The starting design is a 63-residue minibinder that lays two helices against PotA, the ATP-binding protein of a spermidine/putrescine importer from Bacillota.

Target sequence: MTYITEPKNAFVAKFIGESNIVNGIMLEDFVVEFAGGTFKCVDRGFNKMEEVDVVIRPEDLEIAPLEESLLKGTVTSVTFKGVHYEMMVKDGNIDWMVHSTIMKPIGTEIGMNVLPDNIHIMKKVIKK

Starting design: PPFFTDALAERLNDMADDVADYINDNYDELSDEELDRLVTLQWALISTKMYARRKARERREAQ

Co-folded model of the target and the binder:
Amino acid sequence: MTYITEPKNAFVAKFIGESNIVNGIMLEDFVVEFAGGTFKCVDRGFNKMEEVDVVIRPEDLEIAPLEESLLKGTVTSVTFKGVHYEMMVKDGNIDWMVHSTIMKPIGTEIGMNVLPDNIHIMKKVIKK
Amino acid sequence: PPFFTDALAERLNDMADDVADYINDNYDELSDEELDRLVTLQWALISTKMYARRKARERREAQ
């Protein structure tokens, strides 16, 4: 959390901890830039080039072949959680959390996709 | 009629943005406790927006 302290509320802290939160830029309504790519989304009402937080749930990242994906990374951990696997996937300074019924071995480079409806934009609360 | 709709999600998004604006307009004067309370509200609004979007999608896919 670059610009915001972690909330003390237990429900909110858990929600944040179980979410992927990355820096993004709203290029225009319905278009967000993050993680080195440009993505459609369903949010509007931000200023052009406004810096935002992009929130993506781990179950909404879909594993896909590299050549068919806008997101990529290398699997750094795999944990079985009973009904799904939790994988950490590293792409430079971003550590993606992925929940899937499919696992990939540690060291595998994988692609990931996310539907526009599952990209959630949040206005940043701390200005420079 | 359903209550958790895309229309509600849009309203919740606007409310979350208003909370963020209020925080940003008063950042230097808010105490840590006051900031924590407003940030908590912002995240509650965002999480409920996400819930409403999911429920609306589920209804479309069930039809």
């Amino acid at each position: 959390m670059t610009y915001i302290t972690e909330p003390k509320n237990a429900f909110v802290a858990k929600f944040i901890g179980e979410s992927n939160i990355v820096n993004g830029i709203m290029l225009e309504d319905f278009v967000v830039e993050f993680a080195g790519g440009t993505f459609k989304c369903v949010d509007r009402g931000f200023n052009k080039m406004e810096e935002v937080d992009v929130v993506i749930r781990p179950e909404d990242l879909e594993i896909a072949p590299l050549e068919e994906s806008l997101l990529k990374g290398t699997v750094t951990s795999v944990t079985f959680k009973g009904v799904h696997y939790e994988m950490m996937v590293k792409d430079g300074n971003i550590d993606w959390m992925v929940h899937s019924t499919i696992m990939k071995p540690i060291g595998t480079e994988i692609g990931m996709n996310v539907l526009p409806d599952n990209i959630h934009i949040m206005k940043k609360v701390i200005k420079k | 009629p359903p209550f958790f709709t895309d229309a509600l999600a849009e309203r919740l998004n606007d409310m979350a943005d208003d909370v963020a604006d209020y925080i940003n307009d008063n950042y230097d004067e808010l105490s840590d406790e006051e900031l924590d309370r407003l940030v908590t509200l912002q995240w509650a609004l965002i999480s409920t927006k996400m819930y409403a979007r999911r429920k609306a999608r589920e209804r479309r896919e069930a039809q």

Helix 1 runs beside the target's C-terminal tail, from Lys123 onward, while helix 2 covers a hydrophobic patch that includes target Val12, Phe15, Val55 and Met122. All structures and effects described here are computed, and none has been confirmed by experiment. Each variant is built on and compared with the parent sequence, the best design up to that point. Substitutions always refer to the binder.

## Leu35His

Leu35, in helix 2, has no lasting contact with the target. What does Leu35His do?

It is predicted to boost binding greatly and becomes the parent sequence. His35 hydrogen-bonds to the backbone of target Ile126 and rests against Lys127 and Lys128, while binder Tyr27 and Leu30 gain hydrogen bonds to the same stretch. A ring that can both pack and hydrogen-bond probably helps secure the end of the tail.

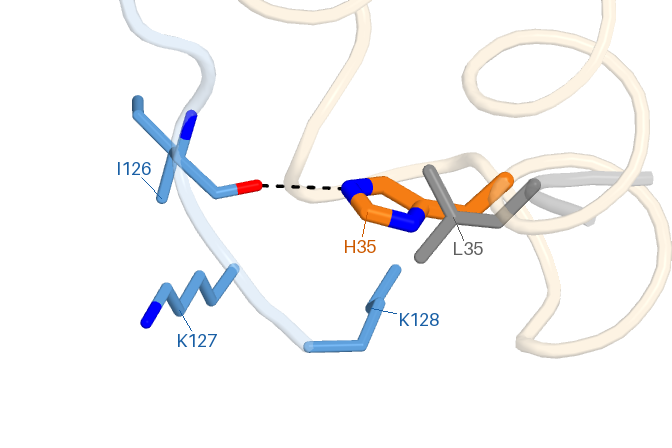
Leu35His is shown with the old side chain in gray, the new one in orange, and target Ile126, Lys127 and Lys128 in blue. Here and below, any dashes link polar atoms that lie close in one sampled model; some don't hold up in repeat predictions, and the text doesn't count them.

## Tyr27Pro

Tyr27, in helix 1, lies along target Ile126, Lys127 and Lys128 and hydrogen-bonds to the lysines. How does Tyr27Pro fare?

This variant comes out behind in the prediction. Proline only grazes the tail, and binder Asn24 and His35 also lose packing there. Removing the aromatic ring is a likely cause, and proline may distort the helix as well.

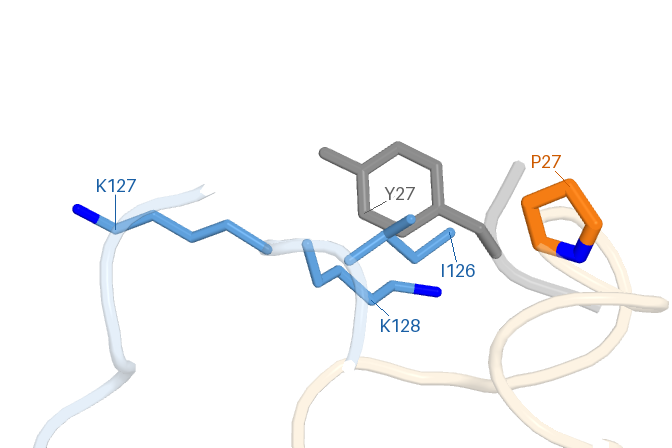
Tyr27Pro is shown beside target Ile126, Lys127 and Lys128.

## Asp21Met/Asn24Glu/Gln42Met

In helix 1, Asp21 forms a salt bridge with target Lys123, and Asn24 hydrogen-bonds to the backbone of target Lys124 and Ile126. In helix 2, Gln42 touches target Met122 and bonds to the Lys123 backbone. What follows from Asp21Met/Asn24Glu/Gln42Met?

The combination is predicted to diminish binding sharply. Met21 and Glu24 find no stable partners, while Met42 touches target Met122 and Val125 without a hydrogen bond. Losing polar links to the tail probably matters, though the substitutions cannot be judged separately.

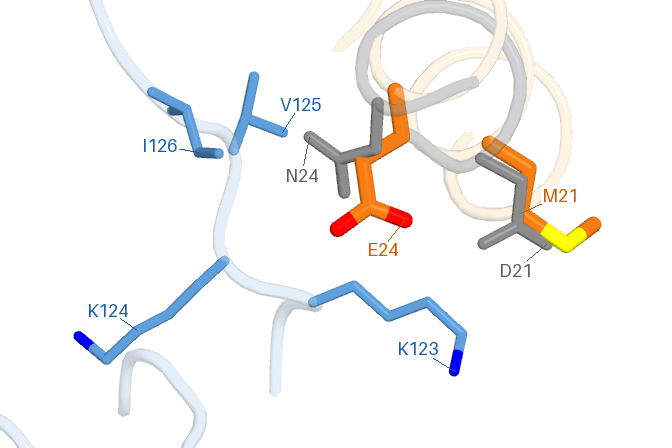
Asn24Glu and Asp21Met appear with target Lys123 through Ile126.

## Asn24His

Besides bonding to the tail's backbone, binder Asn24 nestles against target Val125 and Ile126. Where does Asn24His rank?

It comes out far behind in the prediction. Histidine keeps the same hydrogen bonds and packing partners, so the contacts do not explain the drop.

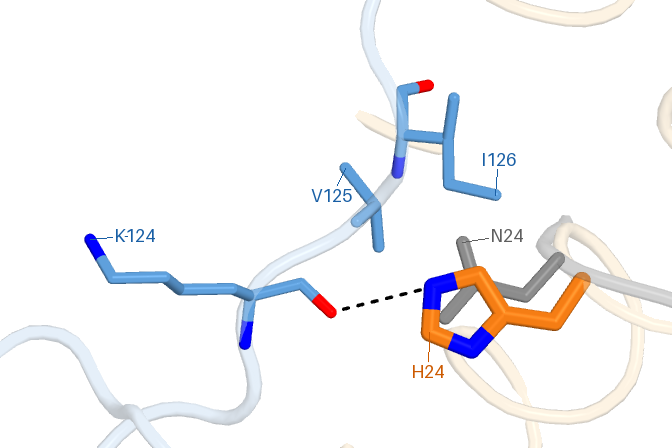
Asn24His is drawn with target Lys124, Val125 and Ile126.

## Ala20Ile/Thr40Ala/Met50Gln

Ala20 in helix 1 touches target Lys123. In helix 2, Thr40 meets target Val12, and Met50 sits among target Phe15, Val55, Arg57 and His120. What is the effect of Ala20Ile/Thr40Ala/Met50Gln?

Predicted binding is greatly diminished. Ile20 and Ala40 gain nonpolar neighbors, but Gln50 retains only target His120, and binder Gln42 loses its backbone bond and packing. A polar amide may suit the site less well than methionine, although the other substitutions could contribute.

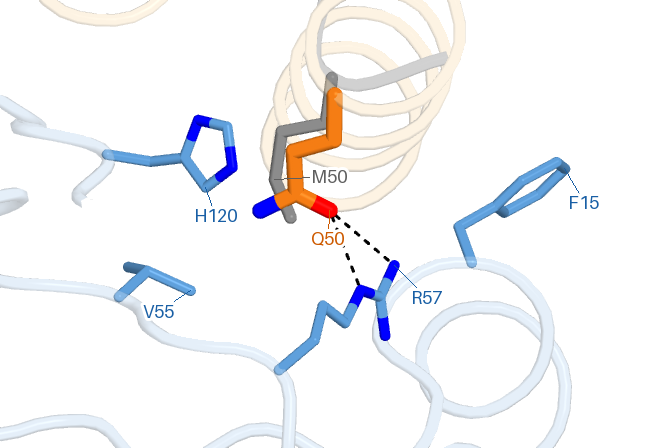
Met50Gln is shown among target Phe15, Val55, Arg57 and His120.

## His35Lys

Binder His35 bonds to the backbone of target Ile126 and contacts Lys127 and Lys128. What happens with His35Lys?

The substitution is predicted to diminish binding. Lys35 leaves the tail for target Tyr3, and binder Asn24 and Tyr27 lose some tail contacts. A flexible, positive side chain is plausibly a poor match for this lysine-rich segment.

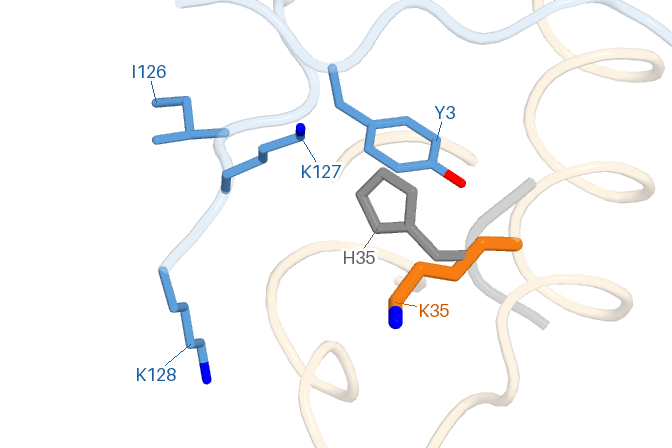
His35Lys appears with target Tyr3, Ile126, Lys127 and Lys128.

## Asn24Gln

The amide of binder Asn24 reaches the backbone of target Lys124 and Ile126. How does Asn24Gln, which lengthens the side chain by one carbon, compare?

In the prediction it falls far behind the parent sequence. Gln24 loses the hydrogen bonds and merely brushes target Val125 and Ile126. Together with the histidine result, this suggests that the site depends on asparagine's particular size and geometry.

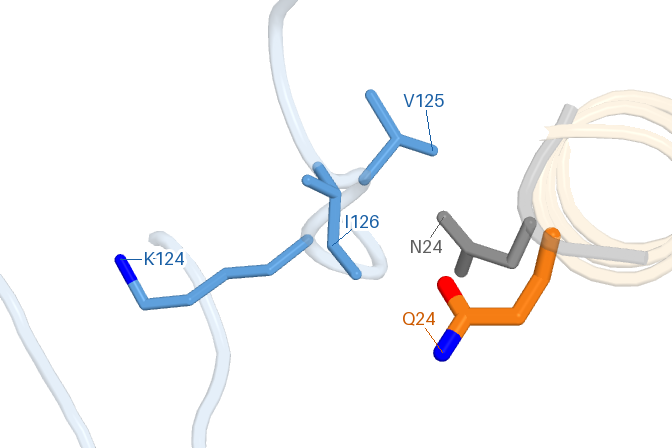
Asn24Gln is shown next to target Lys124, Val125 and Ile126.

## Gln42Asp/Ser47Trp/Met50Thr

Along helix 2, Gln42 bonds to the backbone of target Lys123, Ser47 touches target Phe15, and Met50 contacts target Phe15, Val55, Arg57 and His120. What does Gln42Asp/Ser47Trp/Met50Thr do?

It is predicted to diminish binding severely. Trp47 adds contact with target Phe11, but Asp42 loses the backbone bond and Thr50 reaches only target His120. The shorter side chains at 42 and 50 may fail to span the gap, though neither is tested alone.

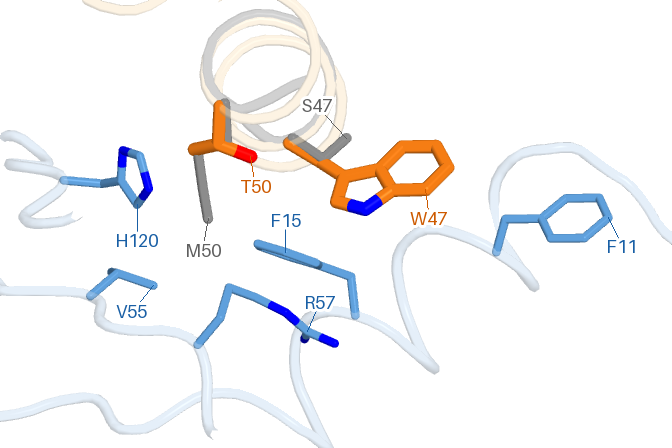
Met50Thr and Ser47Trp are drawn with target Phe11, Phe15, Val55, Arg57 and His120.

## Ile46Phe

Ile46, midway along helix 2, contacts only target Met122. How does Ile46Phe fare?

It comes out ahead in the prediction and is carried forward. The ring keeps target Met122 and adds Val55, His120 and Ile121, although salt bridges to target Asp43 and Arg44 are lost elsewhere. Its shape probably fits this largely nonpolar surface better than that of isoleucine, which branches close to the backbone.

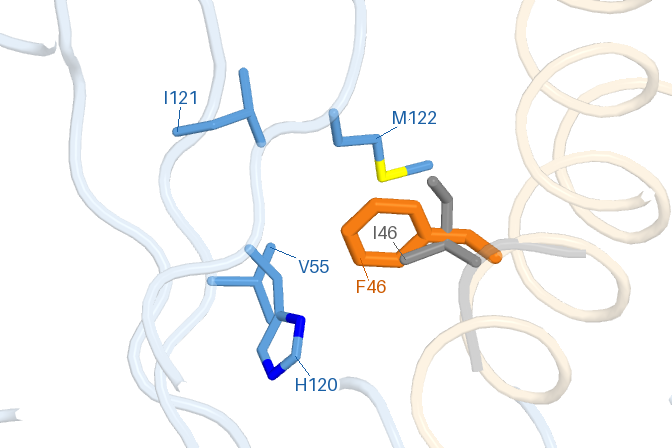
Ile46Phe is shown against target Val55, His120, Ile121 and Met122.

## Phe46Tyr

Binder Phe46 now rests on target Val55, His120, Ile121 and Met122. What comes of adding a hydroxyl through Phe46Tyr?

Binding is predicted to diminish steeply. Tyr46 hydrogen-bonds to the backbone of target Lys123 but keeps only Met122 among its packing partners. The hydroxyl's need for a polar partner may draw the ring out of its seat, so a new hydrogen bond need not be a gain.

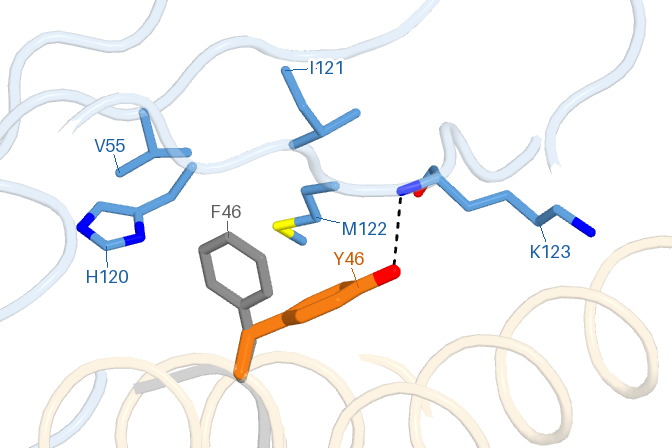
Phe46Tyr appears with target Val55 and His120 through Lys123.

## Asn13Gln/Asp17Asn/Trp43Tyr

In helix 1, Asn13 skims target Asp43 and Asp17 touches target Lys123. In helix 2, Trp43 covers target Val12, Phe15, Ile16, Ile21, Val55 and Met122. Where does Asn13Gln/Asp17Asn/Trp43Tyr rank?

This set is predicted to boost binding, and all of it enters the parent sequence. Gln13 bonds to the backbone of target Ile121, Asn17 adds contact with the target's Phe46, and Tyr43 trades target Ile21 and Val55 for Phe11. Glutamine's longer reach or the altered aromatic fit could help, but the credit belongs to the group.

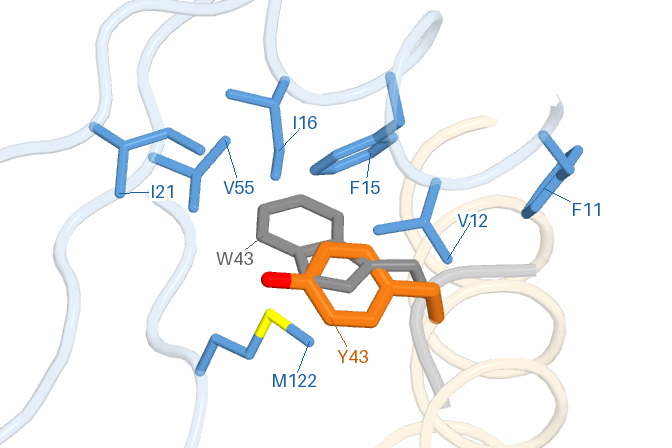
Trp43Tyr is shown with target Phe11, Val12, Phe15, Ile16, Ile21, Val55 and Met122.

## Asn17Val

Binder Asn17 lies against target Phe46 and Lys123. What does Asn17Val change?

The variant comes out about level in the prediction, so the parent sequence stays. Valine keeps the same neighbors, suggesting that the amide is dispensable here.

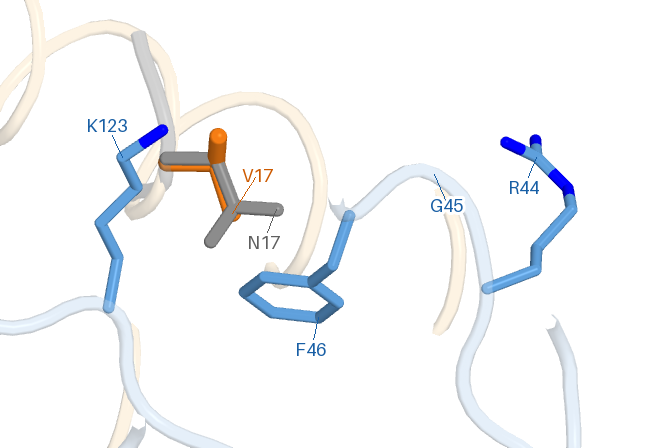
Asn17Val is drawn near target Arg44, Gly45, Phe46 and Lys123.

## Gln13Ile/Asp36His/Gln42Ile

Binder Gln13 and Gln42 bond to the backbone of target Ile121 and Lys123, respectively, while Asp36 in helix 2 hardly reaches target Lys8 and Asn9. What follows from Gln13Ile/Asp36His/Gln42Ile?

The prediction puts it behind. His36 gains a hydrogen bond to target Asn9, but isoleucine side chains cannot replace the glutamines' bonds and make only glancing contact. Those losses are a plausible cause, though the effects are not separated.

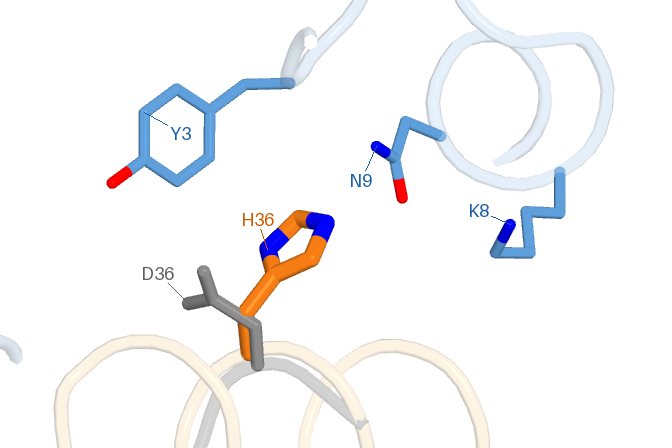
Asp36His appears with target Tyr3, Lys8 and Asn9.

## Asp36Glu

Binder Asp36 sits at the fringe of target Lys8 and Asn9. How does Asp36Glu compare?

Predicted binding is essentially unchanged, and aspartate stays. The longer glutamate settles against these loop residues, but such peripheral contact apparently adds little.

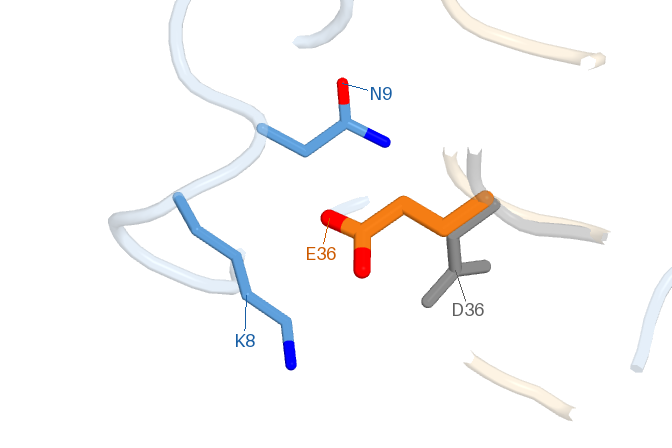
Asp36Glu is shown beside target Lys8 and Asn9.

## Phe46Leu

In the current parent sequence, binder Phe46 contacts target Phe15, Val55, His120, Ile121 and Met122. What happens with Phe46Leu?

The two come out roughly even in the prediction, and phenylalanine is kept. Leucine touches only target Phe15 and Met122, so the ring's wider contacts seem unnecessary. What may count is a wholly nonpolar side chain without isoleucine's early branch.

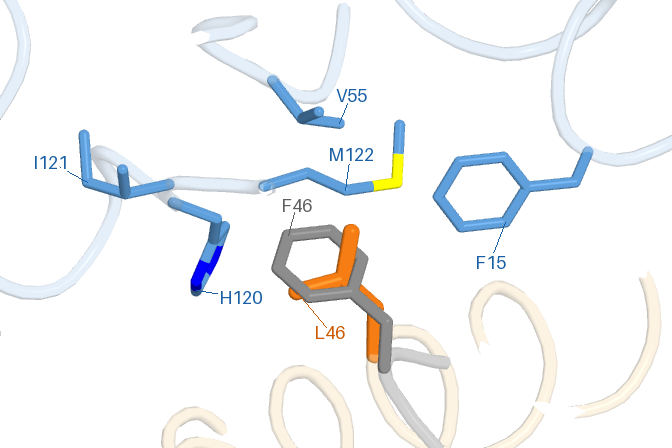
Phe46Leu is drawn with target Phe15, Val55, His120, Ile121 and Met122.

## Asn24Phe/Thr40Tyr/Tyr43Leu

Binder Asn24 bonds to the tail's backbone, Thr40 bonds to target Asn9, and Tyr43 covers the patch around target Phe15. What is the effect of Asn24Phe/Thr40Tyr/Tyr43Leu?

Together they are predicted to diminish binding. Phe24 only leans on target Ile126, Tyr40 moves to target Phe11, and Leu43 gives up target Phe11 and Ile16. Lost hydrogen bonds and thinner coverage of the patch may both contribute.

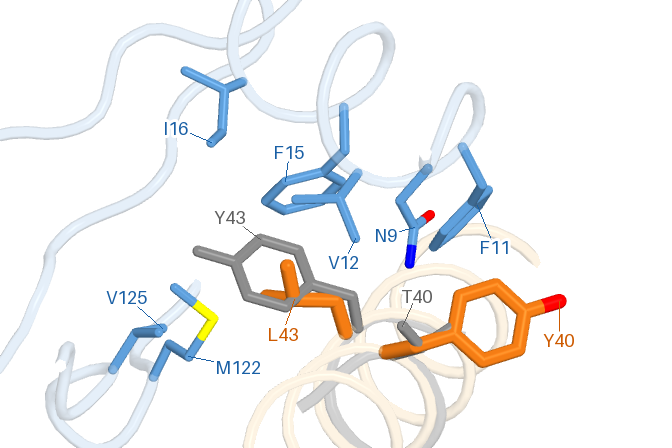
Tyr43Leu and Thr40Tyr appear with target Asn9, Phe11, Val12, Phe15, Ile16, Met122 and Val125.

## Asn17Arg

Binder Asn17 is a neutral neighbor of target Phe46 and Lys123. How does the positively charged Asn17Arg fare?

It leaves predicted binding about the same and is not carried forward. Arg17 bonds to the backbone of target Arg44 and Gly45, but repulsion from the nearby Arg44 side chain may offset that gain.

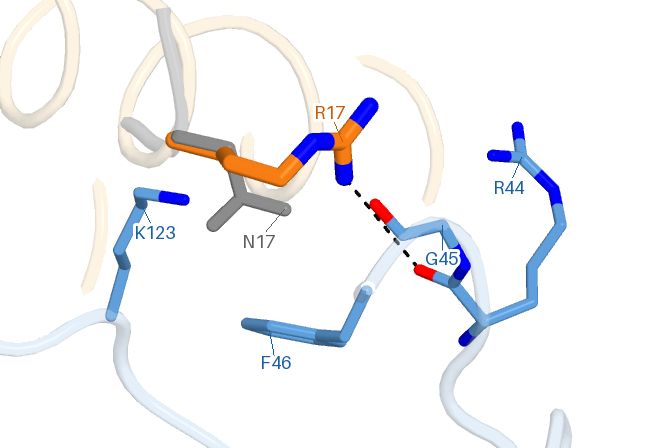
Asn17Arg is shown with target Arg44, Gly45, Phe46 and Lys123.

## What the predictions favor

The best design combines Asn13Gln/Asp17Asn/Leu35His/Trp43Tyr/Ile46Phe. It comes out far ahead of the starting design in the prediction, with a confidently modelled interface.

Final design: PPFFTDALAERLQDMANDVADYINDNYDELSDEEHDRLVTLQYALFSTKMYARRKARERREAQ

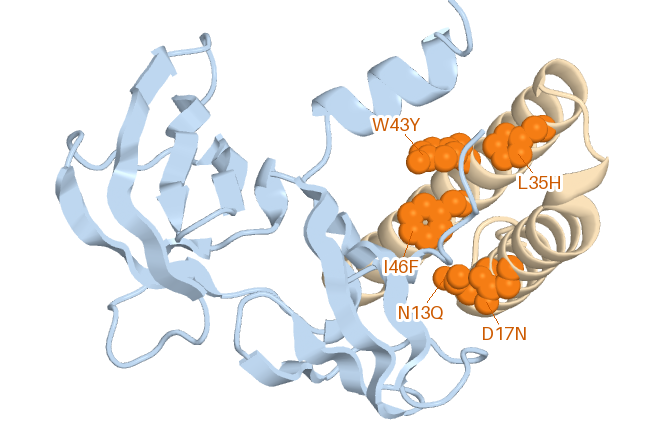
The final complex is shown with the target in pale blue, the binder in pale orange, and side chains that differ from the start as orange spheres.

The predictions favor a binder that holds the backbone of the target's tail while covering the adjacent hydrophobic patch. Along the tail, single substitutions support asparagine at binder position 24, tyrosine at 27 and histidine at 35. Glutamines at 13 and 42 add backbone hydrogen bonds, though their support comes only from combined substitutions.

Over the patch, binder position 46 does best with phenylalanine or leucine. Combined variants also point to an aromatic residue at 43 and a long nonpolar one, methionine, at 50. Position 17 accepts asparagine, valine or arginine, and 36 accepts either acidic residue.

The choices to avoid, by these predictions, are proline at 27, lysine at 35, tyrosine at 46, and replacement of Asn24, even by its close relative glutamine.